# Reading a Binding Site One Substitution at a Time

## The problem this site poses

How does a small protein hold a surface that is greasy in one spot and charged in the next? The site here mixes tyrosines, tryptophans and a phenylalanine with arginines and glutamates, much of it on loops. A binder must cover the aromatic rings, match the charges and leave few polar groups unsatisfied.

The target is a sulfatase-modifying factor enzyme-like domain-containing protein from Chloroflexota. The binder is a 92-residue minibinder. Every structure and outcome below is computed, not measured, and any of them may be mistaken.

Target sequence: MGHQPDAHQRLRGGCRRRAVAKRGKGVTDFDIAVCRIPAGEYVIGDNAIGYSRPEHPVQIAAFAIGQTTVTNAQFLPFIEAGGYATQDLWSEMGWRWLRERTDERPAFLDDENFNAPDQPVVGVTWYEADAYTRWLARETGLAWRLPTEAEWEVAALGQDRIAPRPRNYNTVERRIGHPWPVTEAGNVSWCGAWDMCGNVWEWCSTRWGRNYESRDYLYPYTVEDGRENLSGSYARVIRGGSWYDPIEQANPANRARYLPGSRASNIGFRLARSESDDDTPVYEL

Starting binder sequence: MEIFDIEDDLEELADSDEPKEIEFRGRILEILKATKIDSSDDKEYREYAIIAKSDNGNGREMYQHLIVETEDGELTILFIIPFVSEKEVEKS

This is the structural model for those sequences.
């Protein structure tokens, strides 16, 4: 069944249009482009990377992942809608973290190196990214969330385990000194996702451990040990490397982590959502 | 104040109570904290967390958390997290 926003397209010719397929809710000003990944068995991990051992199979339900990281322009409506004042959008620890601060915004919105509308939003904690996804899910009626690290790795490498060519990564060797805009894709993964290698580290939903010094959630990846529980102040997985890291760290199989309350200039996030198998495009696997 | 090469002196930096400076990417970093990460297992490598401060080239302070690994004196940078303030770097 093809999906068409015909009812939205035929509503009114002269009104502002941002077509989002949803049930009678308000329409945001932004389209969220996604790449769809079919359900199946994939391989993740890398026997040559210490924290990513072992290489192993995982079962992945059908899902969609954001084509780009979330931009400053895409994050702004969450701020303007009172997202920082709406407690039920936040985990308990996220709300507690927020209550201890006076700045209700990402940390770099006043810095010209980081605040372009089409740059990745950075200086955003895991708690803020999680709250954003809950807000977006409420606004759209779609099951938006952070990707698991398994989903992130699958979106970057696919069945063939082939990363994009390294010369198109924004890493420290390029000497750019900040994220580049998501509209200037330097690399594209097999499923069509941009800049999964370099530019910014990306928050995943997955726990690393009770803190960044303790590695409690090892590969092989499993959902059965609580690593995808969104509560607590656990260190969270980050993926993909950044504009400030050596190119070796932009290997998509590389696993890193950081503290969930940290607003770093090189960490942003992209979206995921669950899909039914009926909605998943057929890809060659 | 003695300037160390981070790649050569990690264990000394992690065990020191005295202020230290290191050279990193052509900049002098003031080490605020160096922590040996106890991986707990029979790991053949050691991981360190280094919290440091420098001038970012514009006269403003830059804070960063370097996570590094060493094996037999060879150093690998695992990842680097830059921050805008010391408060955001210290998490205890």
């Amino acid at each position: 069944m093809g999906h068409q926003p015909d009812a939205h397209q035929r509503l009114r010719g002269g009104c502002r249009r941002r077509a989002v397929a949803k049930r009678g809710k308000g329409v945001t000003d932004f389209d969220i482009a996604v790449c769809r990944i079919p359900a199946g068995e994939y391989v993740i991990g890398d026997n040559a990377i210490g924290y990513s051992r072992p290489e192993h199979p995982v079962q992945i339900a059908a899902f969609a992942i954001g084509q780009t990281t979330v931009t400053n322009a895409q994050f702004l409506p969450f701020i303007e809608a009172g997202g920082y004042a709406t407690q039920d959008l936040w985990s308990e620890m996220g709300w507690r973290w927020l209550r201890e601060r006076t700045d209700e915004r990402p940390a770099f919105l006043d810095d010209e190196n980081f605040n372009a509308p089409d740059q990745p939003v950075v200086g955003v904690t895991w708690y803020e990214a999680d709250a954003y996804t809950r807000w977006l899910a409420r606004e759209t009626g779609l099951a938006w969330r952070l990707p698991t690290e398994a989903e992130w790795e699958v979106a970057a490498l696919g069945q063939d385990r082939i990363a994009p060519r390294p010369r198109n990564y924004n890493t420290v060797e390029r000497r750019i000194g900040h994220p580049w805009p998501v509209t200037e894709a330097g690399n594209v993964s097999w499923c069509g996702a941009w800049d999964m290698c370099g530019n910014v580290w990306e928050w995943c939903s997955t726990r690393w451990g009770r803190n960044y010094e303790s590695r409690d959630y090892l590969y092989p990846y499993t959902v059965e040990d609580g690593r995808e529980n969104l509560s607590g102040s656990y260190a969270r997985v980050i993926r993909g490397g950044s504009w400030y890291d050596p190119i070796e760290q932009a290997n998509p199989a590389n696993r890193a982590r950081y503290l969930p309350g940290s607003r770093a200039s090189n960490i942003g996030f992209r979206l995921a959502r669950s899909e039914s198998d009926d909605d998943t495009p057929v890809y060659e696997l | 104040m003695e300037i160390f090469d981070i790649e050569d002196d990690l264990e000394e930096l992690a065990d020191s109570d005295e202020p230290k400076e290191i050279e990193f990417r052509g900049r002098i970093l003031e080490i605020l904290k160096a922590t040996k990460i106890d991986s707990s297992d029979d790991k053949e490598y050691r991981e360190y967390a280094i919290i440091a401060k420098s001038d970012n080239g514009n006269g403003r302070e830059m804070y960063q958390h370097l996570i590094v690994e060493t094996e037999d004196g060879e150093l690998t940078i695992l990842f680097i997290i830059p921050f805008v303030s010391e408060k955001e770097v210290e998490k205890s």

In the starting model, binder strand 5 runs through the middle of the contact. Its Phe79 packs on the target's Trp201, Ala256 and Arg257, and its Ile81 on the target's Tyr258 and Ile267. On strand 3, binder Glu47 pairs with the target's Arg257 and hydrogen-bonds to the target's Tyr51. Each step below tests substitutions on the parent sequence, meaning the best design so far.

## Strands 2 and 5 against the target

The first step combines Ile37 to Trp, Asp38 to Asn and Ile81 to His. Ile37 packs on the target's Glu213, Asp38 only grazes that residue, and Ile81 packs on Tyr258 and Ile267. Can this region take a large ring, a lost charge and a more polar ring together?

Result: the triple variant ranks far worse, and the parent sequence stays. The model finds no reliable placement for the binder, so there are no new contacts to read. Histidine is more polar than isoleucine and may suit the greasy contact at 81 less well, but the three changes can't be separated.

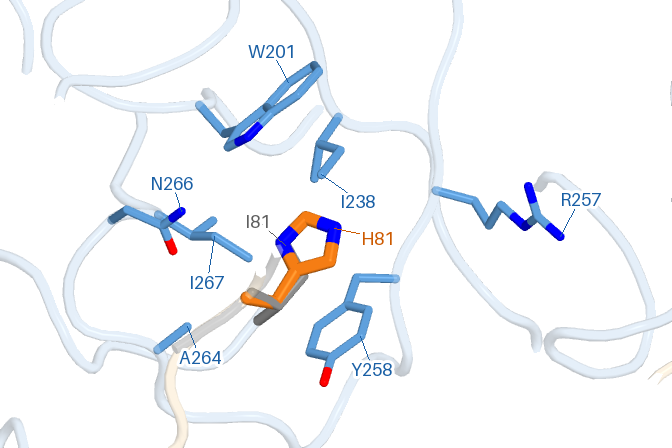
Close-up of Ile81 to His, with the old side chain in gray, the new one in orange and target residues, including Tyr258 and Ile267, in blue. Each close-up shows one of several predicted models, with close polar atoms joined by dashes; only those that persist from model to model count as bonds in the text.

Next comes Phe79 to Tyr alone. Phe79 lies against the target's Trp201, Ala256 and Arg257. Tyrosine keeps the ring and adds a hydroxyl. Does a polar tip help beside an arginine?

Result: the tyrosine variant scores below the parent sequence, which is kept. Tyr79 keeps all the packing and even gains hydrogen bonds to Arg257, through both its side chain and its backbone. The contacts therefore don't explain the loss; an added hydrogen bond is no guarantee of a better prediction.

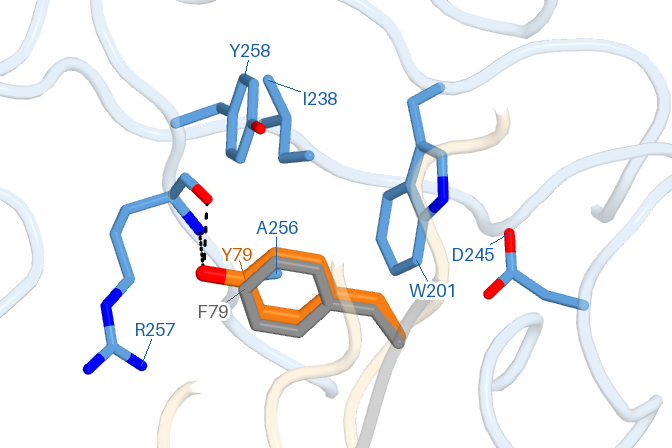
Close-up of Phe79 to Tyr beside the target's Trp201, Ala256 and Arg257.

Now take Ile37 to Val, a trim of one carbon where the binder packs on the target's Glu213. Is so small a change noticed?

Result: it is, and the variant underperforms in silico, leaving the parent sequence unchanged. Val37 still packs on Glu213, and neighboring Asp38 gains a backbone hydrogen bond there. Elsewhere, though, Glu47 loses its salt bridge with the target's Arg257, His65 its hydrogen bond to Tyr212, and Ile77 its packing on Pro246. The smaller side chain probably fills the contact less well.

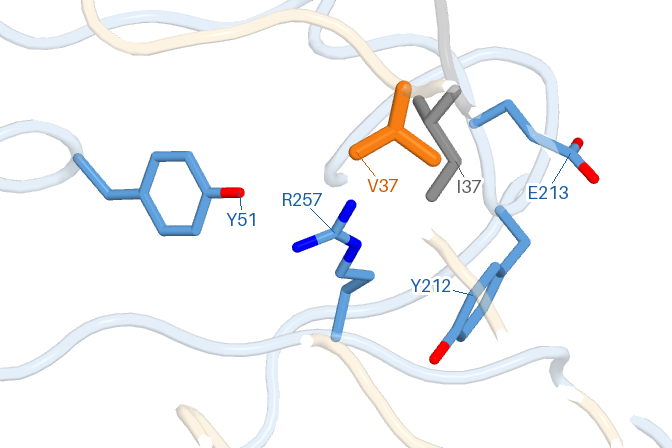
Close-up of Ile37 to Val near the target's Glu213, Tyr212 and Arg257.

Ile80 to Leu swaps one greasy side chain for another of equal size. Ile80 packs on the target's Tyr244, while its backbone hydrogen-bonds to Asp245 and Asn266. Are the two interchangeable here?

Result: the leucine variant comes out far behind in the prediction, so the parent sequence carries on. No dependable pose emerges. Since size and greasiness match, side-chain shape is the likelier issue, though no contacts are available to confirm it.

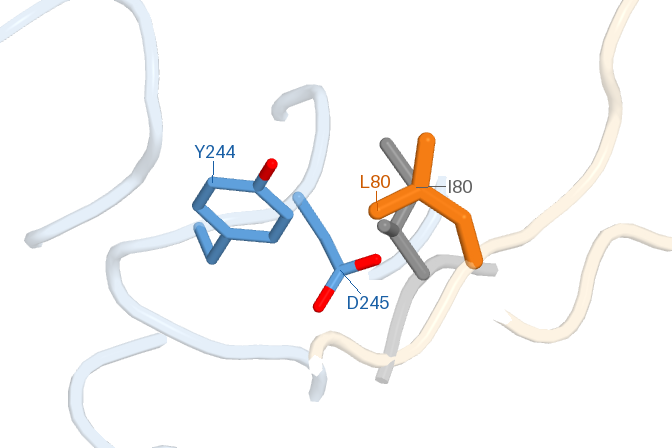
Close-up of Ile80 to Leu facing the target's Tyr244 and Asp245.

One strand position earlier, Leu78 to Val shortens a residue that has only marginal contact with the target's Tyr51, Gln249 and Asn254. Does a residue with so little contact matter?

Result: the variant ranks far worse, and Leu78 is retained. Again the binder's placement is uncertain. Valine's smaller bulk may leave this spot underfilled, but the slight contacts of Leu78 don't account for so large a drop.

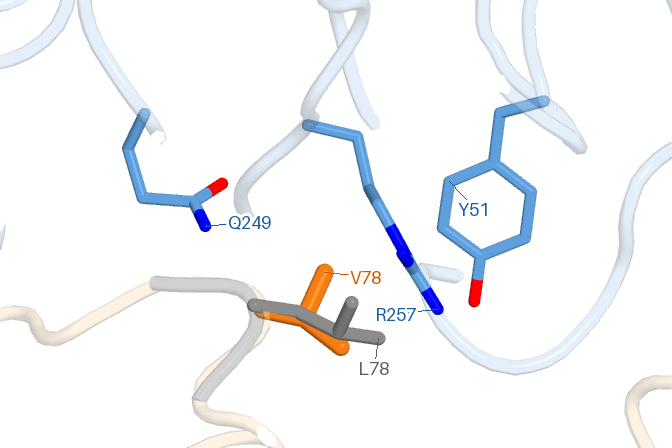
Close-up of Leu78 to Val near the target's Tyr51, Gln249 and Arg257.

Phe79 returns, this time as Phe79 to Trp, together with Asp38 to Thr and Lys43 to Ser. Phe79 has its packing on Trp201, Ala256 and Arg257; Asp38 brushes Glu213; Lys43 has no lasting target contact. Would a bigger ring make better use of the aromatic patch?

Result: the combination scores far below the parent sequence, which remains in place. The model doesn't settle on a binding pose. Tryptophan may be too bulky for the space phenylalanine fills, but the other two substitutions could share the blame.

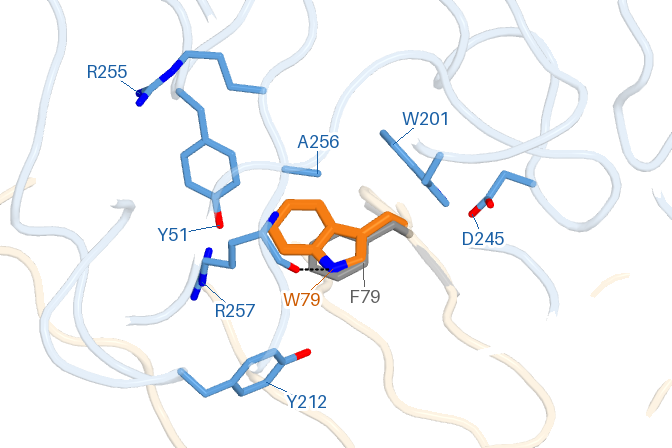
Close-up of Phe79 to Trp among target residues including Trp201, Ala256 and Arg257.

What if Leu78 becomes small and polar instead? Leu78 to Ser is tested alone, at the same lightly touching position near Tyr51, Gln249 and Asn254.

Result: serine underperforms by a wide margin in silico, and the parent sequence is unchanged. The placement is once more unreliable. Serine, like valine, is smaller than leucine, so lost bulk is a plausible shared cause.

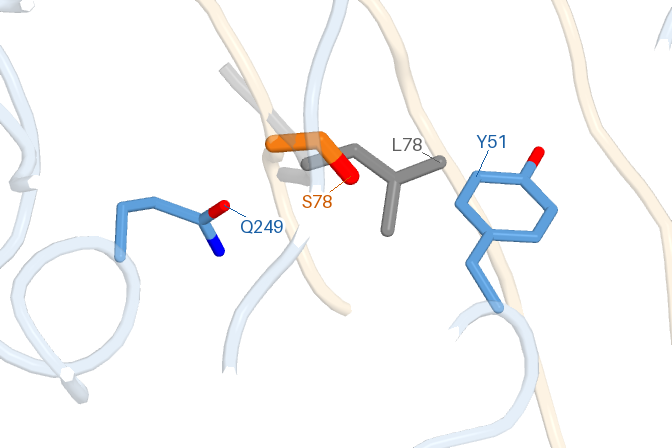
Close-up of Leu78 to Ser near the target's Tyr51 and Gln249.

The next step joins Glu18 to Gln, Arg25 to Lys and Ile77 to Ser. Glu18 has no stable target contact and Arg25 lightly meets Pro246. Ile77 packs on Pro246, and its backbone hydrogen-bonds to Gln249. Can the edge of strand 5 give up its greasy side chain?

Result: the triple variant comes out far behind, and none of its changes is adopted. The predicted pose is not trustworthy. Serine cannot replace isoleucine's greasy surface against Pro246, a reasonable suspicion that this mixed step cannot prove.

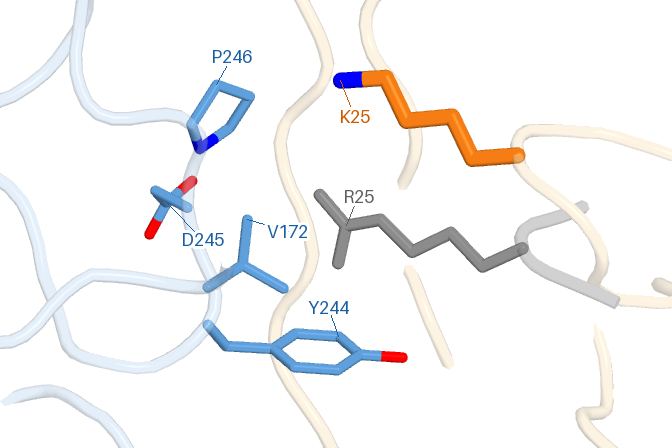
Close-up of Arg25 to Lys, with the variant laid onto the earlier design's pose, near the target's Val172, Tyr244, Asp245 and Pro246.

## Around Tyr244, and back to strand 2

This step brings Arg27 to Tyr, Lys43 to Glu and Pro82 to Ala. Arg27 and Lys43 have no steady target contact, while Pro82 packs on the target's Tyr244 and Asn266. What do a new ring, a reversed charge and a freed backbone do together?

Result: the variant ranks better, and all three substitutions enter the new parent sequence. Tyr27 now packs on Tyr244. Ala82 keeps its packing and gains backbone hydrogen bonds to Ser265 and Asn266. Phe24 and Arg25 also reach Tyr244, and Met62 reaches Phe108. Alanine has a backbone NH that proline lacks, which may help at 82, but the gain belongs to the set. Glu43 still has no steady contact.

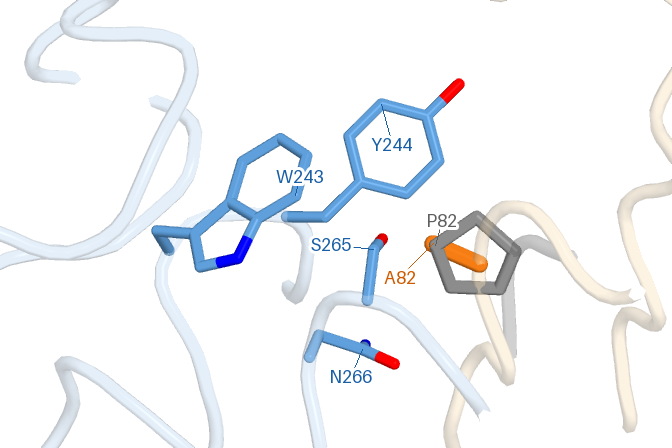
Close-up of Pro82 to Ala near the target's Trp243, Tyr244, Ser265 and Asn266.

With the parent changed, Ile37 to Val can be asked again. Ile37 now packs on both Tyr212 and Glu213 of the target. Does the new setting make valine acceptable?

Result: valine again scores below isoleucine, and Ile37 stays. Val37 keeps Glu213 but no longer packs on Tyr212. The shorter side chain likely covers less of the target, in line with the earlier test.

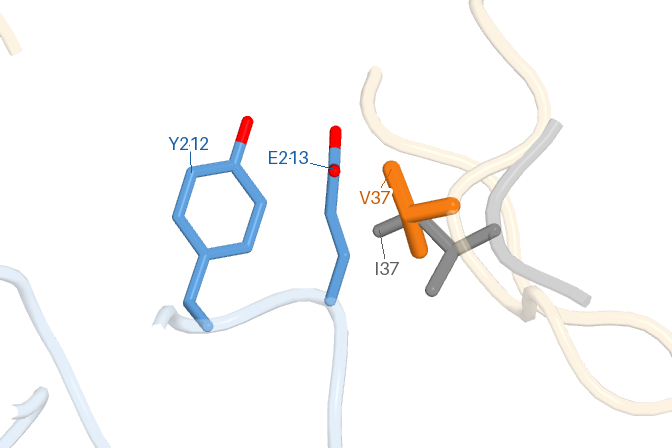
Close-up of Ile37 to Val near the target's Tyr212 and Glu213.

## From the Arg25 loop to helix 2

Arg25 to Lys and Ile77 to Ser now appear with Asp38 to Glu. Arg25 packs on the target's Val172 and Tyr244, and its side chain hydrogen-bonds to the backbone of Tyr244. Ile77 packs on Pro246 and has its backbone bond to Gln249; Asp38 makes no steady contact. Can charge on the loop compensate for polarity on the strand?

Result: the variant underperforms heavily in silico, so the parent sequence holds. The pose shifts. Lys25 gains a salt bridge with Glu173, packing on Pro246 and a backbone hydrogen bond to Arg175, but loses Tyr244. Ser77 has no steady contact, and binder Lys91 comes near the target's like-charged Arg101. Losing the greasy contact at 77 is a likely contributor, not an isolated cause.

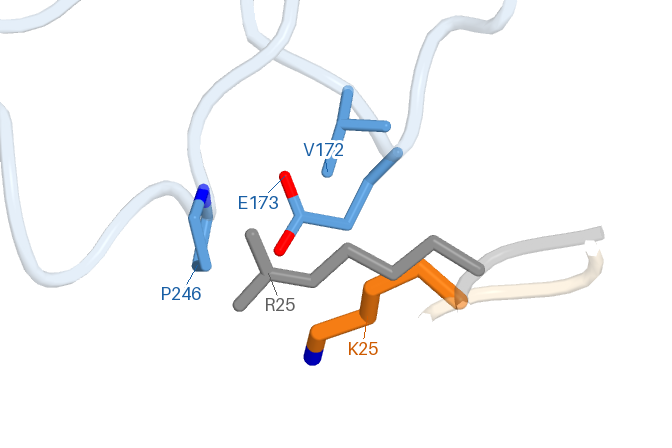
Close-up of Arg25 to Lys, with the old binder laid onto the new pose, near the target's Val172, Glu173 and Pro246.

Next, Glu47 to Lys reverses a charge, alongside Phe79 to Tyr and Glu88 to Tyr. Glu47 packs on and hydrogen-bonds to Tyr51 and pairs with Arg257. Phe79 packs on Trp201, Ala256 and Arg257, and Glu88 scarcely meets Ser262. What happens when a positive charge replaces the negative one?

Result: the triple variant ranks far worse, and the parent sequence is kept. Lys47 retains only packing on Tyr51. Tyr79 hydrogen-bonds to Arg257 but no longer packs on it, and Tyr88 finds no steady contact. Lysine cannot form a salt bridge with a positively charged arginine, a probable part of the loss.

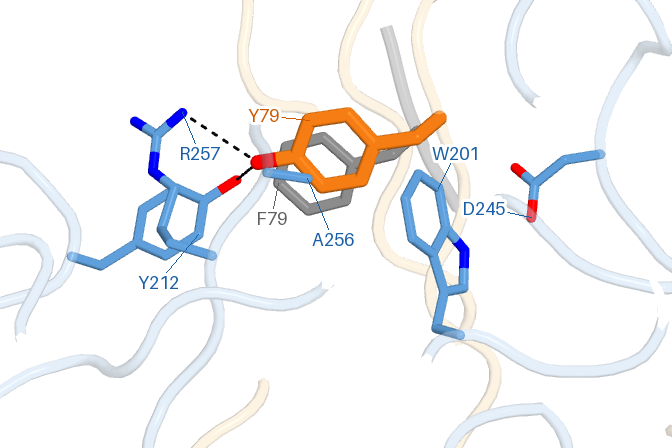
Close-up of Phe79 to Tyr near target residues including Trp201, Ala256 and Arg257.

His65 to Asn, Ile80 to Leu and Glu90 to Met are then combined. His65 packs on and hydrogen-bonds to the target's Tyr258. Ile80 packs on Tyr244 with backbone bonds to Asp245 and Asn266, and Glu90 has no steady contact. Does the new parent tolerate leucine at 80 in this company?

Result: the set comes out far behind in the prediction and is not carried forward. The pose shifts; Leu80 keeps its backbone bonds but loses Tyr244, and Asn65 keeps packing on Tyr258 without the hydrogen bond. Met90 remains without steady contact. Leucine's different shape may again fit Tyr244 poorly, although the three effects are mixed.

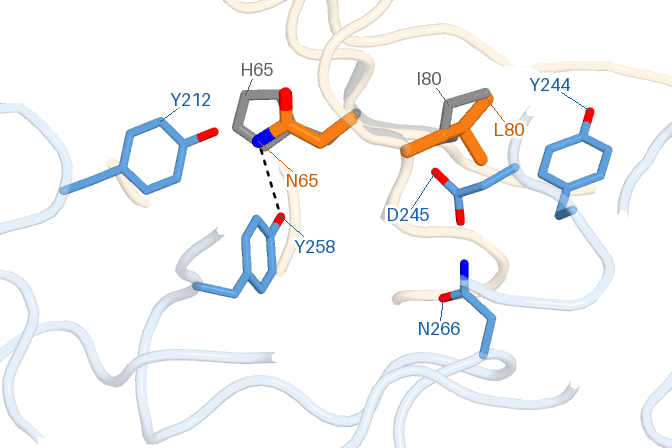
Close-up of Ile80 to Leu and His65 to Asn near the target's Tyr212, Tyr244, Asp245, Tyr258 and Asn266.

Glu71 to Leu changes strand 4 at a residue with no steady target contact. Can a substitution away from the target alter the prediction?

Result: this single change outperforms the parent sequence in silico and becomes part of it. Leu71 still touches nothing on the target steadily, but the pose shifts. Phe24 gains packing on Val172 and Pro246, and Arg25 trades its Tyr244 contacts for a salt bridge with Glu173. Ala49 loses Tyr212. The opposite charges of Arg25 and Glu173 suit each other, but why residue 71 brings this about is not clear from the contacts.

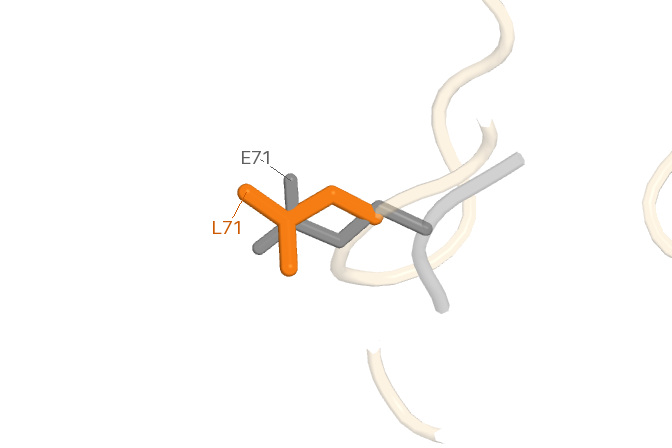
Close-up of Glu71 to Leu, where no target residue is close enough to be drawn.

Strand 5 is tested again with Thr76 to Tyr, Leu78 to His and Phe83 to Tyr. Thr76 lightly meets Gln249; Leu78 has slight contact with Tyr51, Trp201, Gln249 and Asn254; Phe83 packs on Tyr258, Ser262, Arg263 and Ala264. Will more polar rings improve the fit?

Result: the variant scores far below the parent sequence, which stands. Tyr76 has no steady contact. His78 packs on Tyr51, while Tyr83 gains a hydrogen bond to Ser262 but keeps packing only on Ala264. Glu47 also loses its packing on Tyr51. The reduced greasy contact at 83 may matter, but the changes came together.

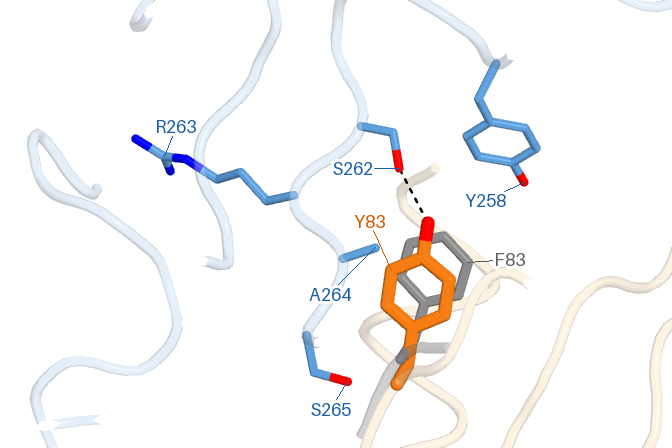
Close-up of Phe83 to Tyr near the target's Tyr258, Ser262, Arg263, Ala264 and Ser265.

The best design overall is therefore the parent sequence with Arg27 to Tyr, Lys43 to Glu, Pro82 to Ala and Glu71 to Leu. It ranks far better than the starting design in the prediction, with a confidently modelled interface.

Final binder sequence: MEIFDIEDDLEELADSDEPKEIEFRGYILEILKATKIDSSDDEEYREYAIIAKSDNGNGREMYQHLIVETLDGELTILFIIAFVSEKEVEKS

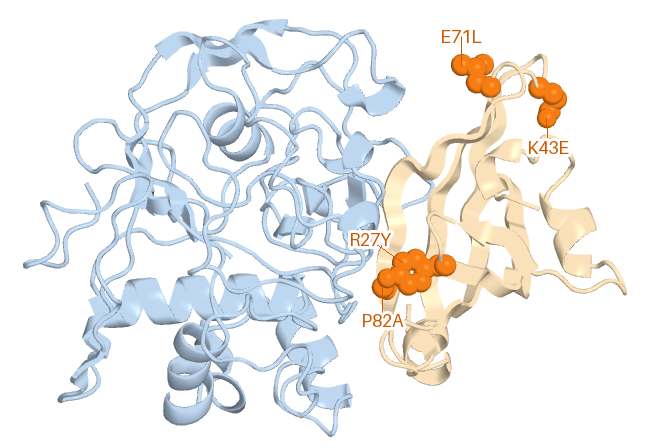
The whole final complex, with the target in pale blue, the binder in pale orange and the side chains that differ from the start shown as orange spheres.

## What this target wants from a binder

The predictions favor a greasy, closely fitted strand 5. Keep isoleucine at 80 against Tyr244, and leucine at 78, where valine and serine each fare far worse alone. Keep phenylalanine at 79 against Trp201, Ala256 and Arg257: tyrosine alone ranks worse, and tryptophan fails in a mixed step. Isoleucine at 77 and 81 and phenylalanine at 83 also look worth keeping, though their replacements were tested only in combinations.

On strand 2, the predictions favor isoleucine at 37 over valine in both settings. Around Tyr244, Tyr27 and Ala82 belong to a favorable set that also includes Glu43, so their separate value is unknown. Leu71 helps in the model without touching the target.

For charge, the modelled contacts suggest a negative side chain at 47 to meet Arg257 and a positive one at 25 to meet Glu173 and Glu248. Lysine at 25 remains unresolved, since it appears only in mixed steps. At 65, histidine is the safer choice for Tyr258, with the same caution. Above all, avoid trimming or polarizing the greasy core merely to gain a hydrogen bond: here, the predictions do not reward that trade.